Designing a minibinder against a Vibrio LysR family transcriptional regulator

The target is a LysR family transcriptional regulator from Vibrio.

Target sequence: MERHSLDDLLLFVSVARYQSLTQASERLNVPLATLSRKLKRLETNLNCRLFNRSAHHFALTNDGEKYYQLCEPLLLSLNNVTSRIATERQSLSGTSKYQRQLT

Starting minibinder sequence: MSSSARDIDRLIDELEEVQRRARRALNSGEAGNPPLRKALLKLLLAVFKVRIRLLRRRADDDDDDDEVRRIRRRIDRYERELERLARRLS

Folding the sequences together gives this model.
Amino acid sequence: MERHSLDDLLLFVSVARYQSLTQASERLNVPLATLSRKLKRLETNLNCRLFNRSAHHFALTNDGEKYYQLCEPLLLSLNNVTSRIATERQSLSGTSKYQRQLT
Amino acid sequence: MSSSARDIDRLIDELEEVQRRARRALNSGEAGNPPLRKALLKLLLAVFKVRIRLLRRRADDDDDDDEVRRIRRRIDRYERELERLARRLS
């Protein structure tokens, strides 16, 4: 599974909430070109168009709207939970887990 | 029950709600696009992986043998579901 696809999908959901690629670039503090590249990568990974690409105008396609409505609550909740888990320390990802299993 | 255990249980409950919404989306006609269905299945897989990790934490930190046994039965159930989902993605 491509690890970047979930991050790109979360970025997509964030961008869709602003309904403006330029506003999203400013609010997220991500260069417009970087934002555009990551969203295009997502479209490639999902094999569908999510945006109409005219003159920096942000408009969701029908598939983009469906993906947004289905994914937005799921991804925001998952991201919130995983962020709270990450604050428990990075030492648990390998060494701590291994030591607990042996003892 | 410690406050850490209560926090972990809250996270597990939140993930159960995410799981329910994801399953509903997969069963709806709105998820008829195969790449969208695949993305939702990958999301559901990630949810199960996180829930199993949290349950292992709960079992490792609990002194009550009956509660640990109950948690391990839940982990086994979720590992079977994870296996089923992984097969659908292969």

All structures and binding changes here are computed by a model that assesses predicted interfaces, and none is measured.

1. The first round makes four replacements in the binder: E14K, R21V, L45M and R53M. In helix 1, Glu14 forms a salt bridge with target Arg84 and Arg21 rests against target Leu74; in helix 2, Leu45 and Arg53 have no steady partner. The variant is predicted to bind far worse, so the starting design remains the running best. No reliable bound arrangement emerges. Lysine facing a positive arginine is a plausible cause, but the four effects cannot be separated.

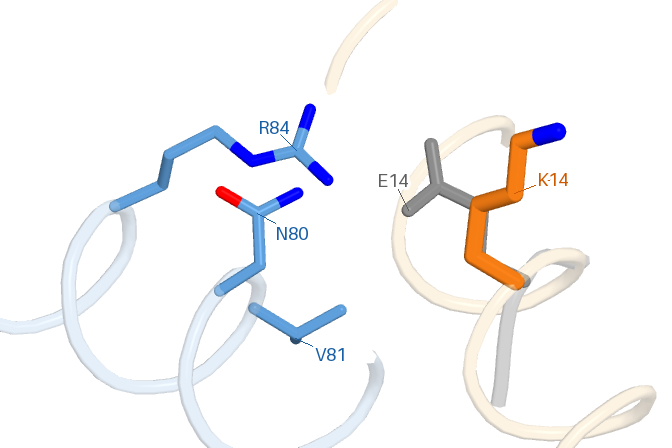
E14K overlaid on the earlier pose near target Asn80, Val81 and Arg84, with the old side chain gray, the new one orange and target residues blue. Only one of the repeated predictions is pictured each time, with dashes for its possible hydrogen bonds; the description keeps to bonds found in a majority of the models.

2. L36D changes a leucine in binder helix 2 that lies against target Tyr67. This replacement is predicted to be very harmful and is dropped. The model cannot place the binder with confidence. Aspartate probably offers the aromatic ring too little nonpolar surface, and burying its charge costs favorable interactions with water.

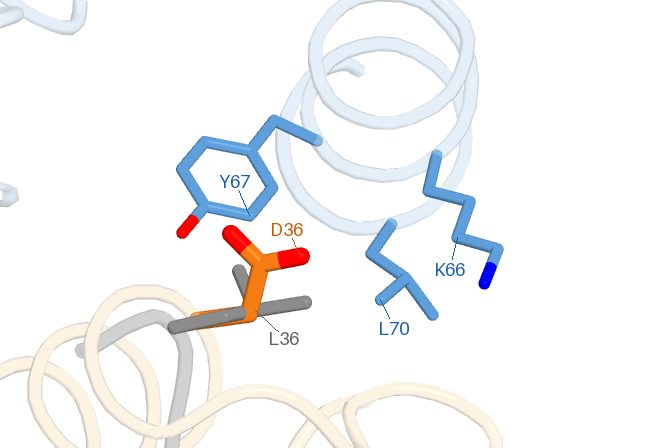
L36D overlaid on the earlier pose, with target Lys66, Tyr67 and Leu70.

3. L36E puts glutamate at the same binder position, beside target Tyr67. The change is computed to be strongly unfavorable, and leucine stays. Again there is no dependable pose. An extra methylene does not rescue the acid, which suggests that the trouble lies in charge more than reach.

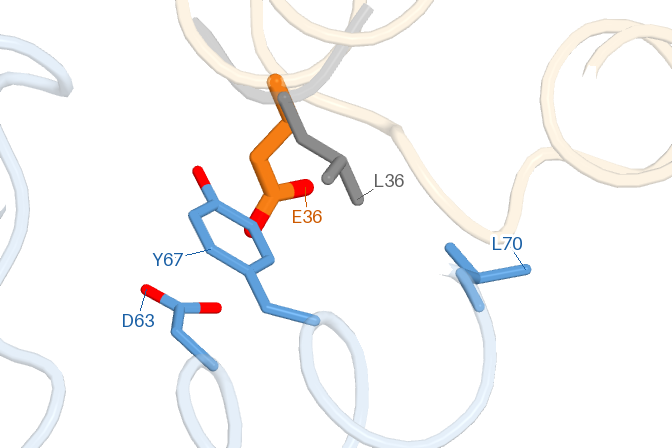
L36E overlaid on the earlier pose, with target Asp63, Tyr67 and Leu70.

4. D60E lengthens an acidic side chain in binder helix 2 that has no lasting contact with the target. It is predicted to be harmless but brings no gain, so it is not kept. Glutamate finds no steady partner either, which probably explains the indifference.

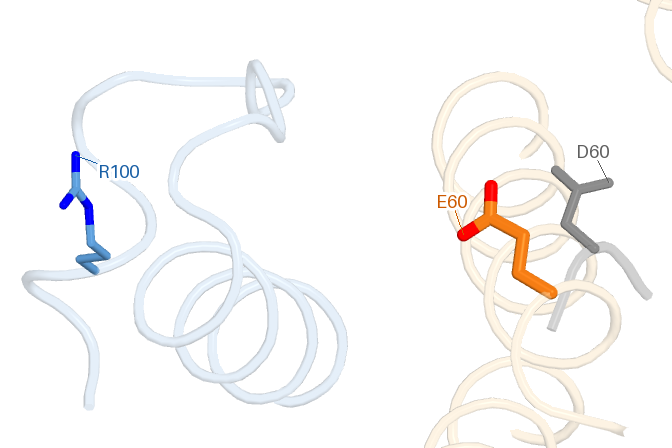
D60E, shown with target Arg100.

5. This round combines L11A, E14K, L36V and L43M. Binder Leu11 touches target Val81 and Arg84, Glu14 pairs with target Arg84, Leu36 meets target Tyr67, and Leu43 sits against target Leu74 and Leu75. Together they are predicted to be very harmful, and the running best is unchanged. The bound position becomes uncertain. Lost nonpolar surface and the charge reversal could both contribute, though neither is tested alone here.

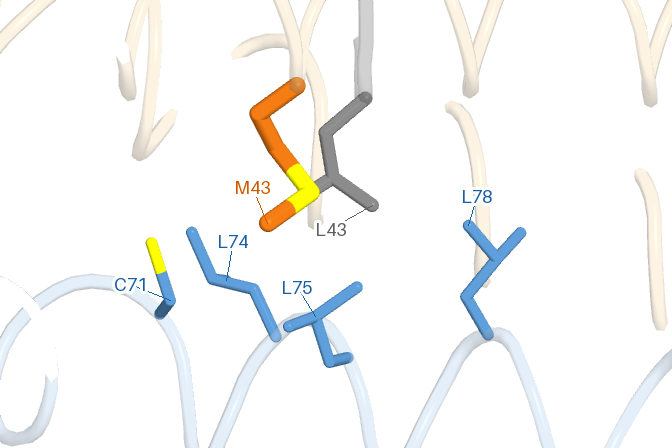
L43M, shown with target Cys71, Leu74, Leu75 and Leu78.

6. D60Y puts an aromatic ring in place of binder Asp60, which does not steadily engage the target. The variant is predicted to bind about as well as the running best, and aspartate is retained. Tyrosine also makes no stable contact. With two such different replacements tolerated, this position appears to lie outside the working interface.

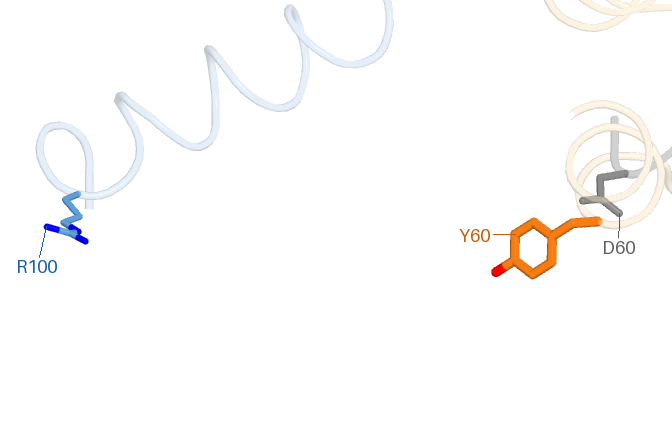
D60Y, shown with target Arg100.

7. A46V enlarges an alanine in binder helix 2 that only grazes target Leu78. The replacement is predicted to be helpful, and this variant becomes the running best. Valine now packs against that leucine, so its two added methyl groups probably fill a nonpolar gap. Elsewhere, binder Glu14 gains a hydrogen bond to target Asn80, and binder Lys42 gains one to the backbone of target Glu2.

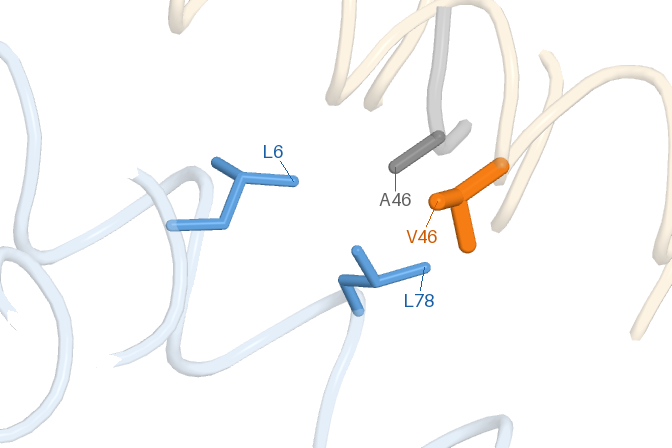
A46V, shown with target Leu6 and Leu78.

8. I8M and A22N both alter binder helix 1, where Ile8 has no regular target contact and Ala22 just brushes target Leu74. The pair is computed to be highly unfavorable and is set aside. No convincing complex is obtained. A larger, polar amide may fit poorly beside the leucine, although an effect of the methionine cannot be excluded.

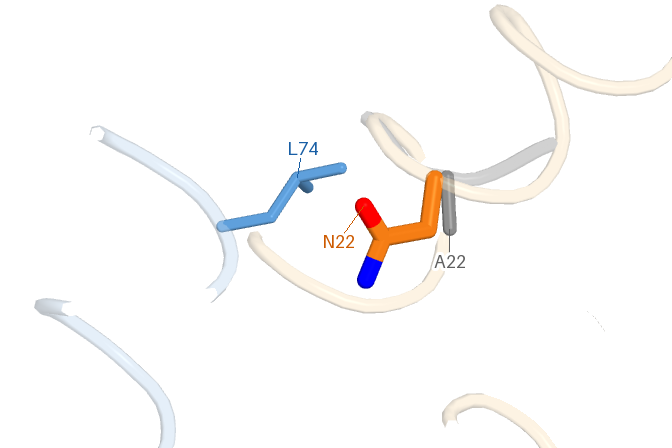
A22N overlaid on the earlier pose, with target Leu74.

9. Next come S4D and R21Y, also in helix 1. Binder Ser4 has no steady partner, while binder Arg21 leans on target Leu74. This variant is predicted to bind far worse and is discarded. Its placement is too uncertain for contacts to explain the result. Both variants that replace Arg21 fare badly, hinting that its long, flexible side chain matters, but each carries other replacements.

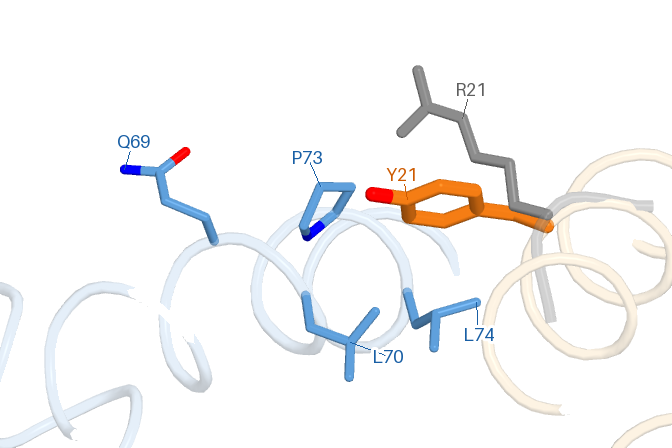
R21Y, shown with target Gln69, Leu70, Pro73 and Leu74.

10. D7N, E14Y, L15F and L36I arrive together. Binder Asp7 lacks a stable contact, Glu14 engages target Asn80, Val81 and Arg84, Leu15 touches target Val81, and Leu36 touches target Tyr67. The set is predicted to be very harmful, and none of it is carried forward. The model finds no trustworthy pose. Removing a salt bridge while reshaping two packing residues may be more than the interface can absorb.

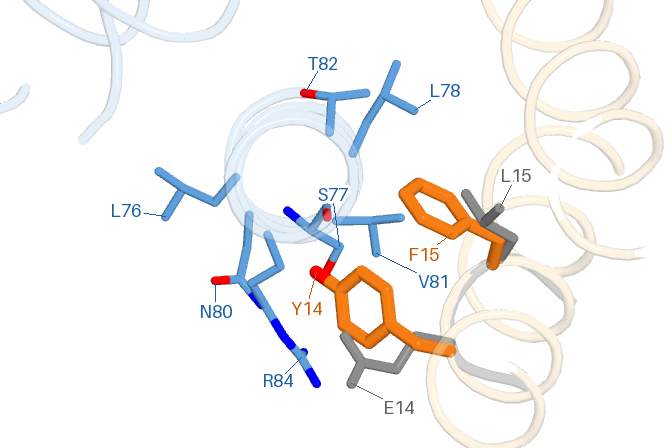
E14Y and L15F overlaid on the earlier pose, with target residues including Ser77, Leu78, Asn80, Val81 and Arg84.

11. A39I replaces an alanine in binder helix 2 that scarcely reaches target Ser5, Leu6 and Leu9. The change is computed to be favorable and joins A46V in the running best. Isoleucine settles against all three residues, and binder Arg21 picks up contact with target Pro73. As in round 7, a branched hydrophobic side chain seems to fill space that alanine leaves empty.

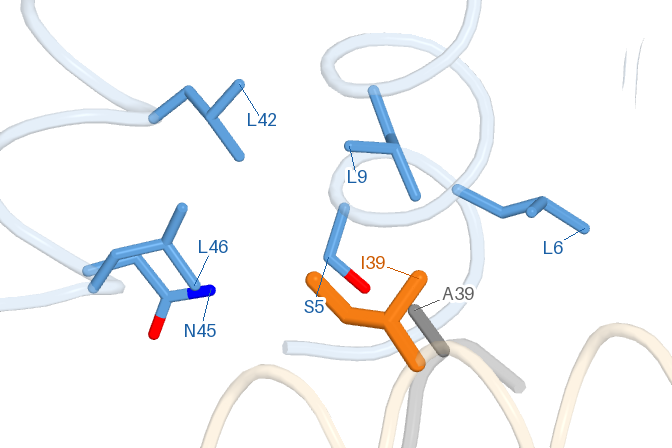
A39I, shown with target Ser5, Leu6, Leu9, Leu42, Asn45 and Leu46.

12. K38A and V47N change binder helix 2, where Lys38 has no consistent target contact and Val47 lightly touches target Leu78. The variant is predicted to bind worse, so both are left out. Binder Ala38 meets target Met1 and binder Val18 gains contact with target Leu74, but Asn47 has no steady partner and binder Leu43 loses its contact with target Leu78. Asparagine may unsettle this nonpolar patch, though the loss of lysine could also matter.

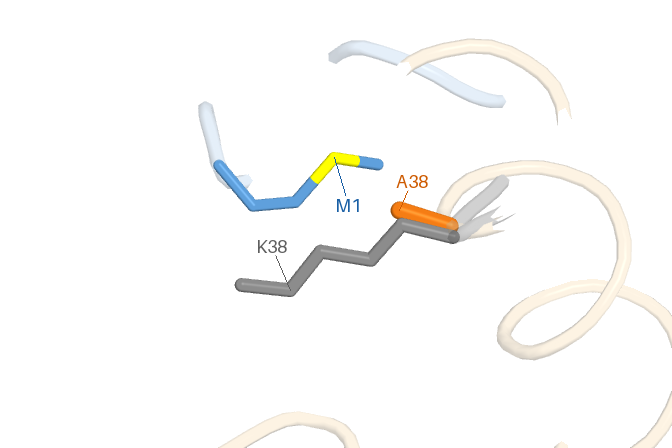
K38A, shown with target Met1.

13. E14Y is now tried alone. In the running best, binder Glu14 lies against target Val81 and forms the salt bridge with target Arg84. The replacement is predicted to be harmful, and glutamate stays. Tyrosine packs against target Asn80 and Val81, but that apparently does not repay the lost charge pairing.

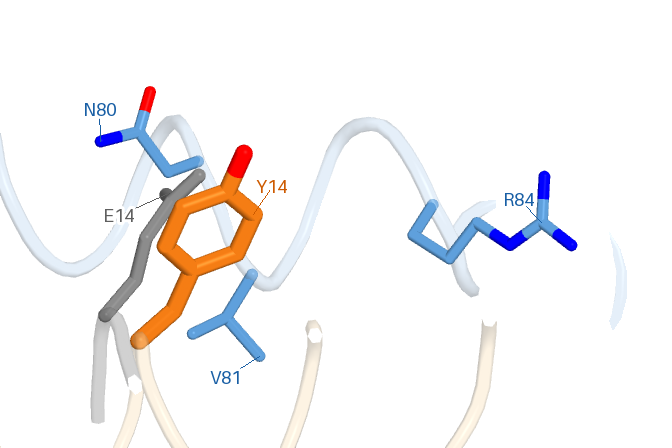
E14Y, shown with target Asn80, Val81 and Arg84.

14. This round makes A25I in helix 1, S28N in the loop, and K42Q and L43A in helix 2. Binder Ala25 touches target Leu70, and Ser28 has no steady partner. Binder Lys42 rests on target Glu2 and hydrogen-bonds to its backbone, while Leu43 contacts target Leu6, Leu75 and Leu78. The combination is computed to be favorable, and all four enter the running best. Ile25 still meets target Leu70, Asn28 stays free, Gln42 keeps the hydrogen bond, and Ala43 retains only target Leu6. These contacts do not explain the gain, and no single replacement can be credited.

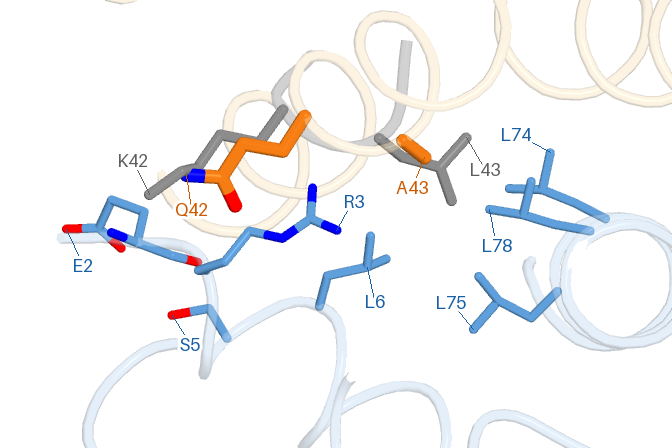
K42Q and L43A, shown with target Glu2, Arg3, Ser5, Leu6, Leu74, Leu75 and Leu78.

15. V18F enlarges a valine in binder helix 1 that nestles among target Leu74, Ser77 and Leu78. The result is predicted to bind far worse, and valine is kept. Phenylalanine touches the two leucines but not the serine. Binder Glu14 also loses its hydrogen bond to target Asn80, and binder Arg21 loses target Pro73 and Leu74. The ring is probably too large for an already filled site and displaces neighboring parts of the helix.

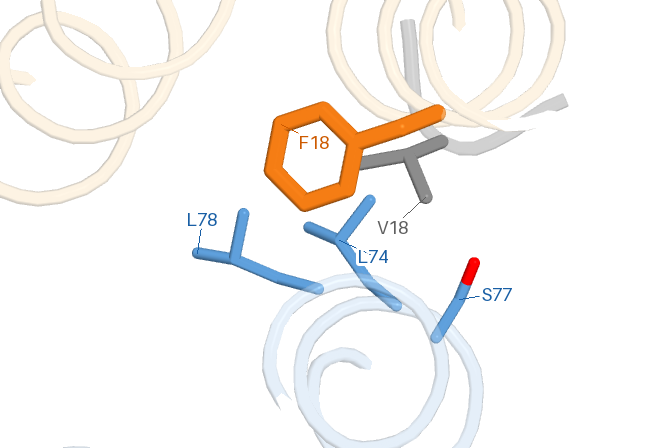
V18F, shown with target Leu74, Ser77 and Leu78.

16. V47A trims the binder valine that skims target Leu78. It is predicted to be harmless, with no advantage, so the running best stands. Alanine makes no steady contact, implying that the original touch contributes little. The setback in round 12 therefore more likely reflects asparagine itself, or K38A, than the mere absence of valine.

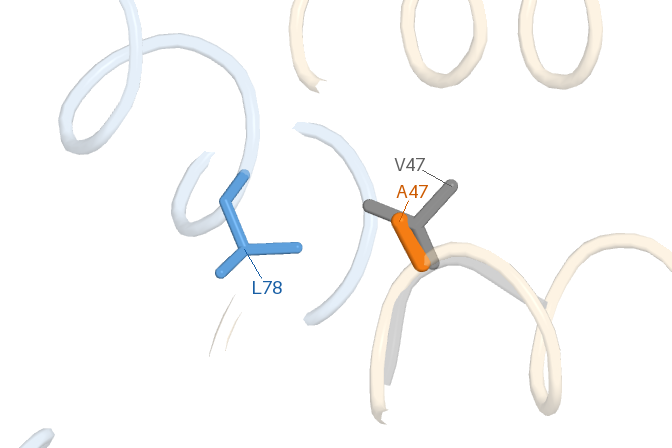
V47A, shown with target Leu78.

17. D7R reverses the charge of a binder helix 1 residue with no stable target contact, and L40I reshapes a helix 2 leucine that only just reaches target Leu74. The pair is predicted to be helpful and is kept. Arg7 remains unpartnered, while Ile40 packs against target Leu74. Binder Ile25 also reaches that leucine, binder Leu36 meets target Cys71, and binder Arg21 hydrogen-bonds to the backbone of target Pro73. In exchange, binder Leu11 loses target Val81, Glu14 loses its hydrogen bond to target Asn80, and Arg57 loses its salt bridge with target Glu88. A closer fit around target Leu74 may outweigh these losses, but neither replacement is tested alone.

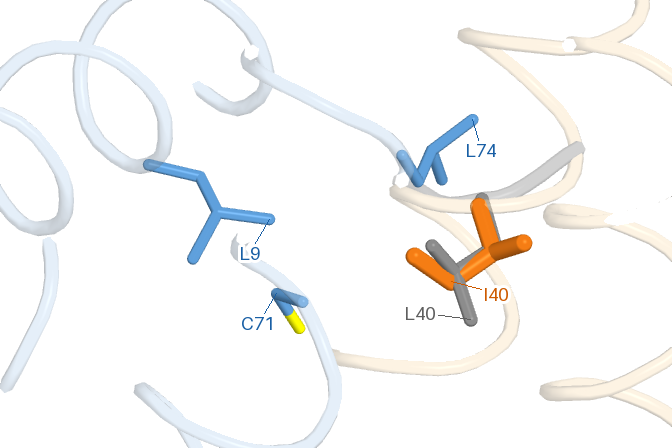
L40I, shown with target Leu9, Cys71 and Leu74.

The overall best is the design from round 17, which is predicted to bind far better than the start and has a confidently modelled interface. It carries D7R, A25I, S28N, A39I, L40I, K42Q, L43A and A46V.

Final sequence: MSSSARRIDRLIDELEEVQRRARRILNNGEAGNPPLRKIILQALLVVFKVRIRLLRRRADDDDDDDEVRRIRRRIDRYERELERLARRLS

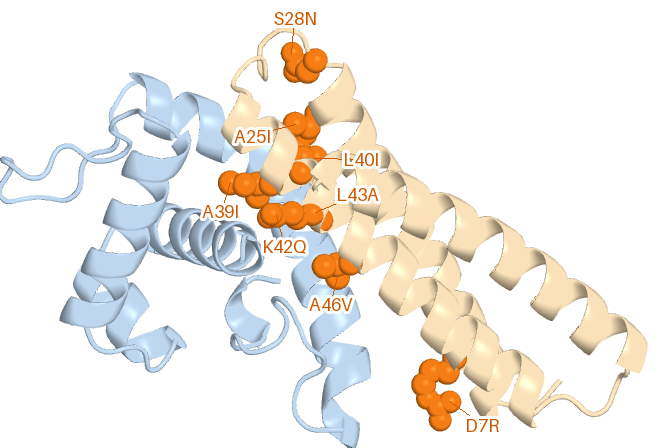
The whole final complex, with the target pale blue, the binder pale orange and side chains that differ from the start as orange spheres.

What does this target want from a binder? The predictions favor two helices presenting closely fitted aliphatic side chains to its leucine-rich surface. The clearest gains come from filling apparent gaps: isoleucine at binder position 39 against target Ser5, Leu6 and Leu9, and valine at 46 near target Leu78, although that contact is no longer steady in the final model. The predictions also favor keeping binder Leu36 against target Tyr67 and a compact Val18 against target Ser77 and Leu78. Binder Arg21, Ala22, Ile25 and Ile40 surround target Leu74, though the evidence for each comes only from combined replacements.

Among polar contacts, the predictions favor glutamate at binder position 14, paired with target Arg84. At binder position 42, either lysine or glutamine can bond to the backbone of target Glu2. There is latitude at binder position 60, and alanine is tolerated at 47 and, alongside other changes, at 43.

The binder changes that the predictions most clearly disfavor are an acid at 36, a bulky ring at 18 and tyrosine in place of the acid at 14. Lysine at 14 and asparagine at 22 or 47 are suspect on less direct evidence. Added hydrophobic bulk is expected to help where the target leaves room for it, and can be costly where the fit is already snug.